# Variants of a minibinder against single-stranded DNA-binding protein

The target was single-stranded DNA-binding protein from Pseudomonadota.

Target sequence: MSLNEAKLIGHVGRDPETRYLPSGDAVVNFSVATTDKWRDKTTNEQREATEWHRVTAFGKLAEIIDKHVRKGTQVYVSGKIVTRKWTDQSGVEKYSTEIKADTLQMLGGKPAGAEDGESYSRTKPADQPAPSSLAAMDDDIPF

Starting binder sequence: SHEGLRKAEEAAREIIKYMENNGIGPDDEEGKRKLVALYERLMTELGVSKKLLREYADPFLFVLFFGTEDDMIKMMKDVYLKAQ

The predicted pose of the binder on its target:
């Protein structure tokens, strides 16, 4: 018996890329940023590190993602870790690690009841860690 | 036909083997062009039009790099069936 499972909560780095198979089934890939924050014990400075995770999904989940997930959407993702290894022409081993999503849930953001523009004046309690400049993240995505 | 489906499955396995033997990863743009060329050649031999094959070239690469062998076999059989 074994277990292969990864769970993430983070922000989507750019709009998901969706493709359709001949069967009509959707496939999708996107990236999720997770940001750790801590205080440097030596300098007493606030530090942060962002990790990018490549996520793929198939079938009905991919359709849901295509319809509802955008750049900046906060998501919970659960899935399987899949690593591909190959050797390039120079003999260097290369690795690509992805999460094949089993579950995704959109989180955060909108005020309860989102009825009118007054919600925007009330809506920015920033309780979750997020990248400082989400709009610039496309240039920082390594894949 | 049953023969066409069997040959589509063989094509899927040949493409996977080619990718592995040549060390082609998802960021290798020249390698991806070679993979698409092989896919088009093998499926054209089964009577699938190049127009249809170009339509599914991006999904083909997606499944090749991010799917399983069974996903790729199904993909190639479905391309063949769509051409019938």
């Amino acid at each position: 018996m074994s277990l292969n499972e990864a769970k993430l909560i983070g922000h989507v780095g750019r709009d998901p890329e969706t493709r359709y198979l001949p069967s009509g089934d959707a496939v999708v890939n996107f990236s999720v940023a997770t940001t750790d924050k801590w205080r440097d014990k030596t300098t007493n400075e606030q530090r942060e590190a962002t990790e990018w995770h490549r996520v793929t999904a198939f079938g009905k989940l991919a359709e849901i993602i295509d319809k509802h997930v955008r750049k900046g959407t906060q998501v919970y993702v659960s899935g399987k870790i899949v690593t591909r290894k190959w050797t390039d022409q120079s003999g260097v081993e290369k690795y690509s690690t992805e999460i094949k999503a089993d579950t995704l849930q959109m989180l955060g953001g909108k005020p309860a009841g989102a009825e009118d523009g007054e919600s925007y004046s009330r809506t920015k309690p920033a309780d979750q860690p997020a990248p400082s400049s989400l709009a610039a993240m496309d240039d920082d995505i390594p894949f | 036909s049953h023969e066409g489906l069997r040959k589509a499955e063989e094509a899927a396995r040949e493409i996977i083997k080619y990718m592995e033997n040549n060390g082609i990863g998802p960021d290798d743009e020249e390698g991806k062009r070679k993979l698409v060329a092989l896919y088009e050649r093998l499926m054209t031999e089964l009577g699938v039009s190049k127009k249809l094959l170009r339509e599914y070239a991006d999904p083909f690469l997606f499944v090749l790099f991010f799917g399983t062998e069974d996903d790729m076999i199904k993909m190639m059989k479905d391309v063949y069936l769509k051409a019938q």

All structures and outcomes were computed rather than measured, and real binding may differ.

## Helices 3 and 4

Introducing Phe66Asn into binder helix 3 left predicted affinity about the same. The phenylalanine had rested against target Thr56 and Glu98; the asparagine kept the Thr56 contact and made a backbone hydrogen bond to target Arg84. Elsewhere, binder Asp58 gained a salt bridge to target Arg19, while binder Phe62 lost target Thr56. These changes may have balanced, and the starting design remained the incumbent.

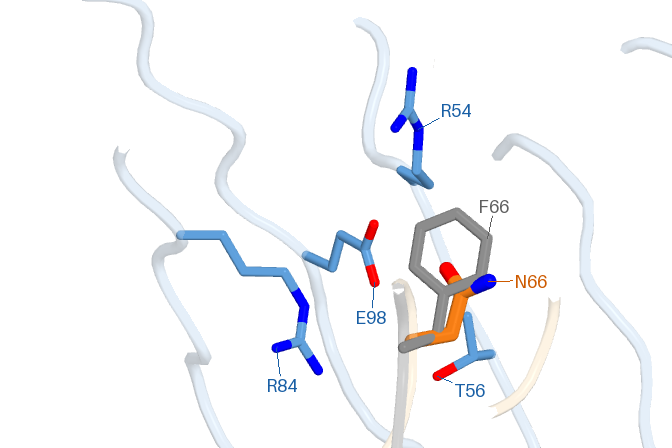
Phe66Asn, with the old side chain in gray, the new one in orange, and target Thr56, Arg84 and Glu98 in blue. Here and below, any dashes link polar atoms that lie close in one sampled model; the text goes by what most predictions agree on, which may be fewer bonds.

The next variant, Met75Arg in helix 4, greatly worsened modelled binding. The methionine had lain against Pro22 in a target loop, whereas the variant could not be placed reliably. A charged side chain probably suited that nonpolar ring poorly.

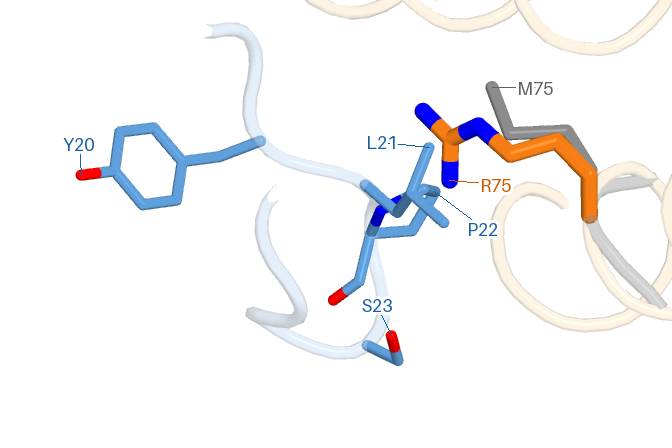
Met75Arg, overlaid on the earlier design's pose, with target Tyr20, Leu21, Pro22 and Ser23.

Val79Leu was tried one turn further along helix 4; binding rose, per the model. Both side chains contacted target Pro22, although binder Asp78 no longer packed against it. The longer leucine may have fitted the proline ring more closely. This variant became the incumbent.

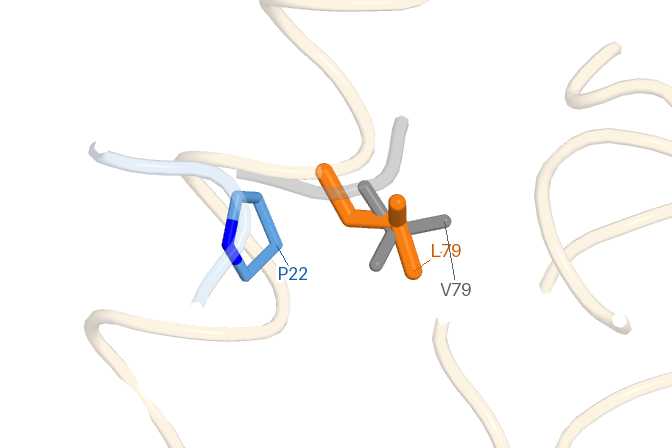
Val79Leu beside target Pro22.

## Helix 3 and the target's strands

Introducing Phe65Leu lowered predicted affinity. The backbone of binder Phe65 had hydrogen-bonded to target Arg84, which the leucine only grazed. Because that bond involved the main chain, the edit presumably acted indirectly, by altering how this end of helix 3 sat.

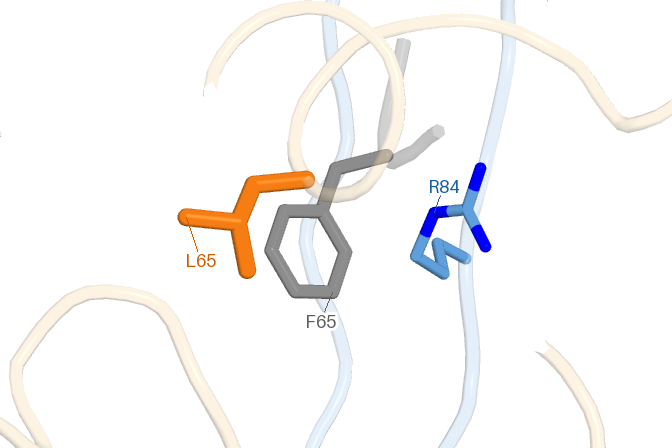
Phe65Leu beside target Arg84.

Phe62Ser+Asp78Gln came next and made expected binding far worse. Binder Phe62 had spread across target Arg19, Val27, Val28, Asn29, Thr56 and Phe58, while binder Asp78, in helix 4, had only brushed target Pro22 and Ser23. No dependable complex emerged. Replacing the broad aromatic ring with a small polar group was the likelier cause, but neither edit was tested alone.

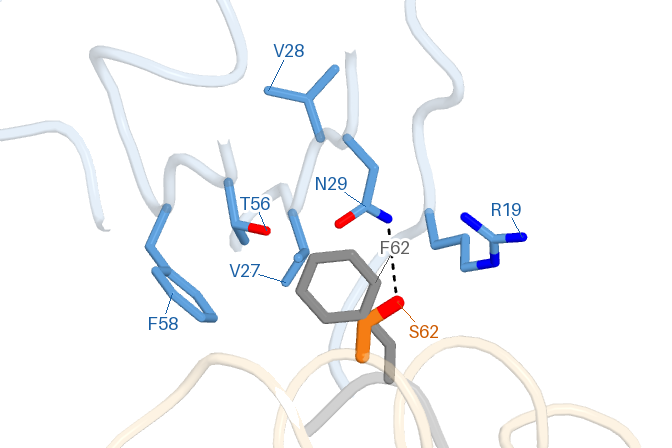
Phe62Ser with target Arg19, Val27, Val28, Asn29, Thr56 and Phe58.

Asp58Asn was tried; modelled binding dropped steeply. In the incumbent, this helix 3 aspartate lay against target Arg19 and formed a salt bridge with it. With asparagine, the binder's position became uncertain. The two side chains are nearly the same size, which suggested that the negative charge was what mattered.

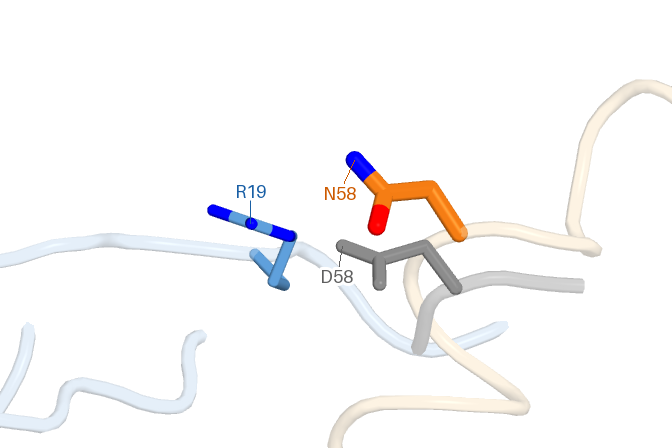
Asp58Asn beside target Arg19.

Introducing Tyr56Ala sharply lowered predicted affinity. The tyrosine had reached from helix 3 to target Leu21 and Pro22, and without it no convincing binding arrangement was found. Alanine's methyl group was probably too short to cover this nonpolar patch.

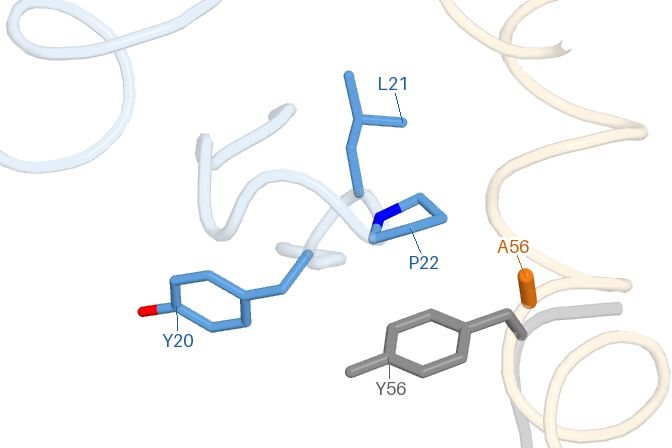
Tyr56Ala with target Tyr20, Leu21 and Pro22.

The variant Phe66Gln+Leu79Val also worsened computed binding by a large margin. Binder Phe66 had contacted target Thr56 and Glu98, and binder Leu79 had contacted target Pro22, but the new complex was too uncertain to interpret. The valine undid an earlier gain. Since both valine at 79 and a polar amide at 66 had previously allowed a defined complex, the contacts did not explain the size of the loss.

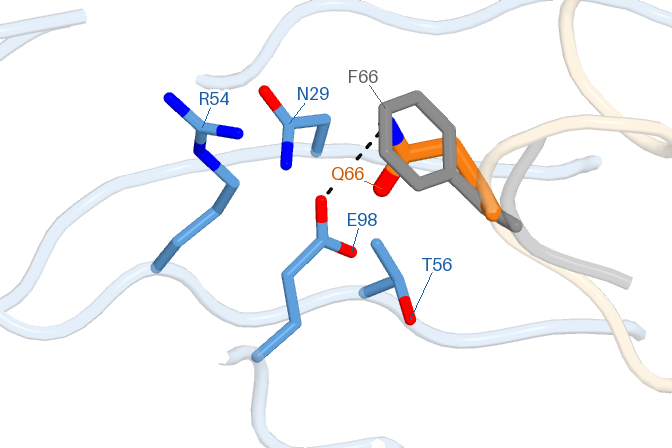
Phe66Gln with target Asn29, Arg54, Thr56 and Glu98.

## The connecting loop and the start of helix 4

Gly67Phe was tried in the loop after helix 3; predicted binding rose. In the incumbent, the glycine had only skimmed target Phe58 and Arg84, whereas the new ring settled against target Val27, Thr56 and Phe58. The binder also shifted: its Phe62 left target Thr56 and Phe58 and reached Glu17, its Asp71 met target Phe58, and its Pro26 lost target Trp86. The added nonpolar packing appeared to outweigh these losses, and Gly67Phe joined Val79Leu in the incumbent.

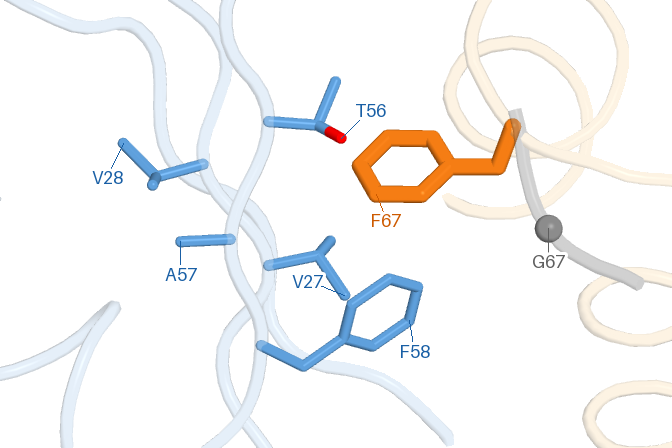
Gly67Phe with target Val27, Val28, Thr56, Ala57 and Phe58.

Introducing Asp71Ile+Lys74His into helix 4 raised predicted affinity. Binder position 71 gave up its salt bridge to target Lys100 but stayed against target Phe58, now with a hydrophobic side chain, and binder Asp70 took over the bridge. Binder Lys74 had scarcely reached target Ser23; the histidine hydrogen-bonded to target Asp25 and also leaned on Phe58. Among other changes, binder Phe67 traded target Phe58 for Val28. Better coverage of the target's aromatic ring was a plausible explanation, though neither edit could be credited separately. Both were carried forward.

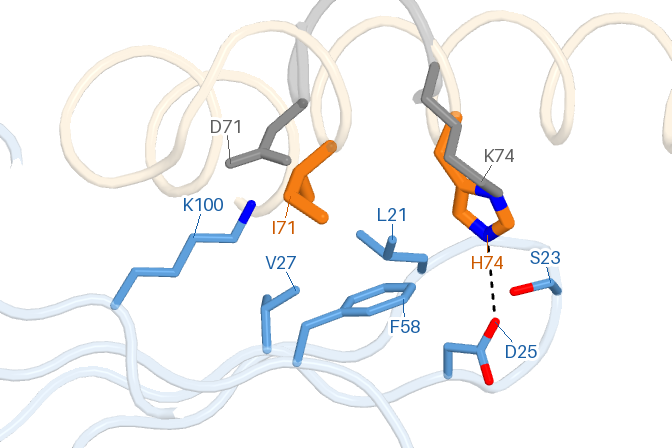
Asp71Ile+Lys74His with target Ser23, Asp25, Phe58 and Lys100.

## Positions facing target Arg19, Phe58 and Arg84

Next was Phe62Tyr, which worsened modelled binding. The tyrosine still packed against target Glu17, Arg19 and Val27, and it added hydrogen bonds to Glu17 and Asn29, including to their backbones. However, it lost the phenylalanine's packing against target Val28 and Asn29. The new bonds may not have repaid the cost of removing water from a hydroxyl group and fitting it into the site.

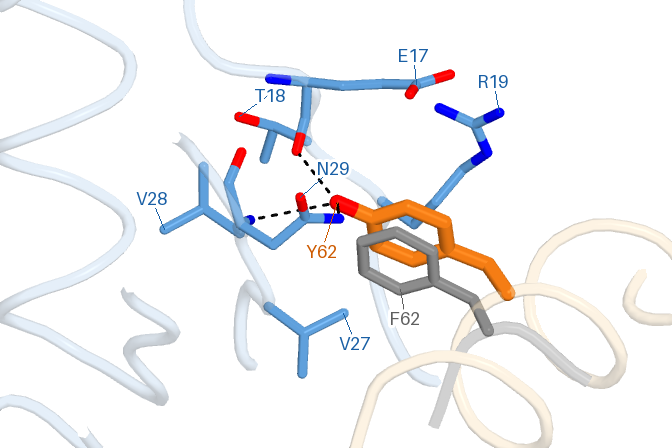
Phe62Tyr with target Glu17, Arg19, Val27, Val28 and Asn29.

Phe65Ile was tried; binding held steady, per the model. Unlike leucine in the earlier variant, isoleucine preserved the backbone hydrogen bond to target Arg84. Binder Phe66 also gained contact with target Asn29, without evident benefit, and the incumbent was retained.

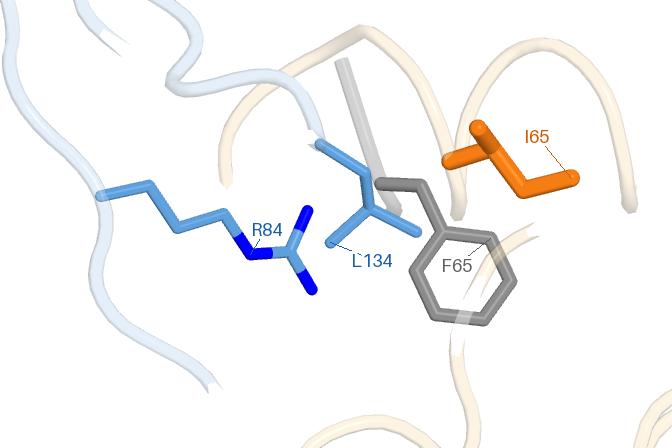
Phe65Ile with target Arg84 and Leu134.

Introducing Met19Trp+Asp58Tyr lowered expected affinity. In binder helix 1, the methionine had made no lasting contact with the target, whereas the tryptophan reached target Arg84 and Trp86. The tyrosine at binder position 58 lost the salt bridge to target Arg19 and found no stable partner. That loss may have outweighed the new packing, consistent with Asp58Asn, but the tryptophan's own effect remained unknown.

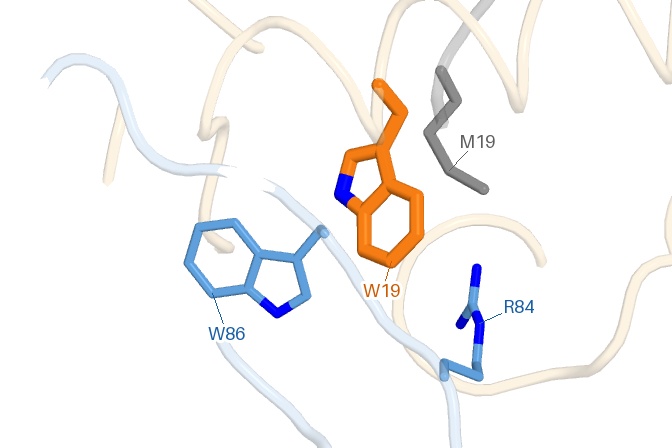
Met19Trp with target Arg84 and Trp86.

Phe66Trp followed and left computed binding essentially unchanged. By this stage, binder Phe66 made only glancing contact with target Asn29, Arg54, Thr56, Arg84 and Glu98. The larger ring lay against target Arg54, but this apparently added little, and the edit was not kept.

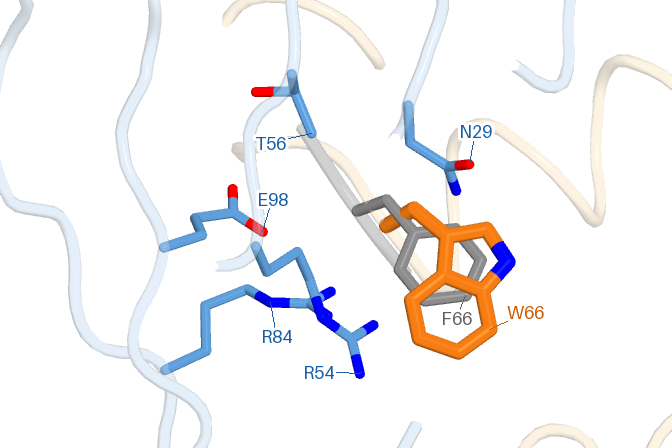
Phe66Trp with target Asn29, Arg54, Thr56, Arg84 and Glu98.

Phe65His was tried; predicted binding stayed level, and the incumbent stood. Histidine, like isoleucine, kept the backbone hydrogen bond to target Arg84. Outcomes at this position therefore seemed to follow that bond more closely than side-chain polarity or aromaticity.

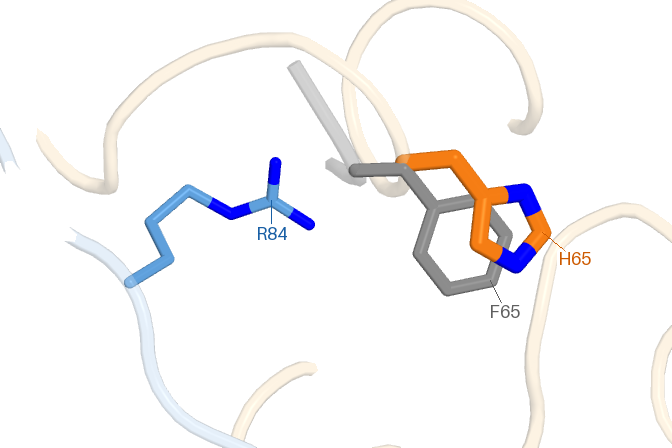
Phe65His beside target Arg84.

Introducing Pro59Tyr+Ile71Tyr greatly lowered predicted affinity. Binder Pro59, in helix 3, had sat against target Arg19, and binder Ile71 against target Phe58. The variant gave no trustworthy placement. Either bulky tyrosine could have crowded its site, and the pairing left their effects unresolved.

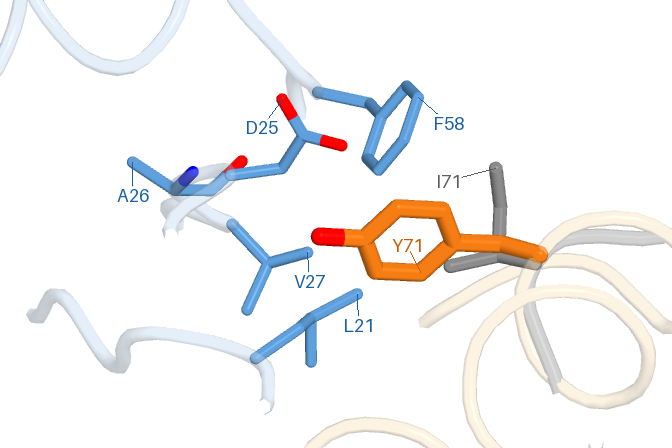
Ile71Tyr, overlaid on the earlier design's pose, with target Leu21, Asp25, Val27 and Phe58.

## The whole interface

The best design carried Gly67Phe+Asp71Ile+Lys74His+Val79Leu and was predicted to bind far better than the starting design, with a confidently modelled interface.

Final binder sequence: SHEGLRKAEEAAREIIKYMENNGIGPDDEEGKRKLVALYERLMTELGVSKKLLREYADPFLFVLFFFTEDIMIHMMKDLYLKAQ

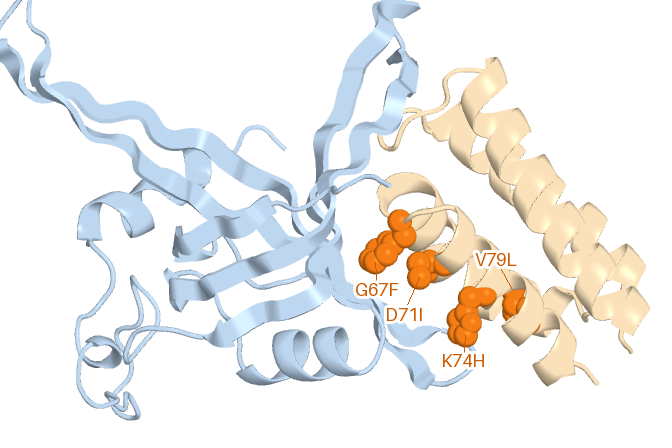
The final complex, with the target in pale blue, the binder in pale orange, and the side chains that differ from the start as orange spheres.

The predictions favored a binder that covered the target's strands with hydrophobic side chains. Phenylalanine at binder position 62 lay over target Glu17, Arg19 and Val27 through Asn29, and another at 67 covered target Val27, Val28 and Thr56. Binder Ile71 and His74, favored as a pair, met target Phe58, with the histidine also bonding to target Asp25. Around target Leu21 and Pro22, the preference was for substantial, largely nonpolar side chains: tyrosine at binder position 56, methionine at 75 and leucine rather than valine at 79.

Among polar contacts, the predictions most clearly favored a negative charge at binder position 58, opposite target Arg19. Binder Asp70 paired with target Lys100 but was never varied. Binder position 65 accepted side chains that preserved its backbone bond to target Arg84, and position 66 tolerated asparagine or tryptophan as single edits.

The modelled results argued against removing the charge at binder position 58, shortening 56 to alanine, or placing arginine at 75, leucine at 65 or tyrosine at 62. Serine at 62, glutamine at 66 and tyrosine at 59 or 71 also warranted caution, although each was seen only alongside another edit.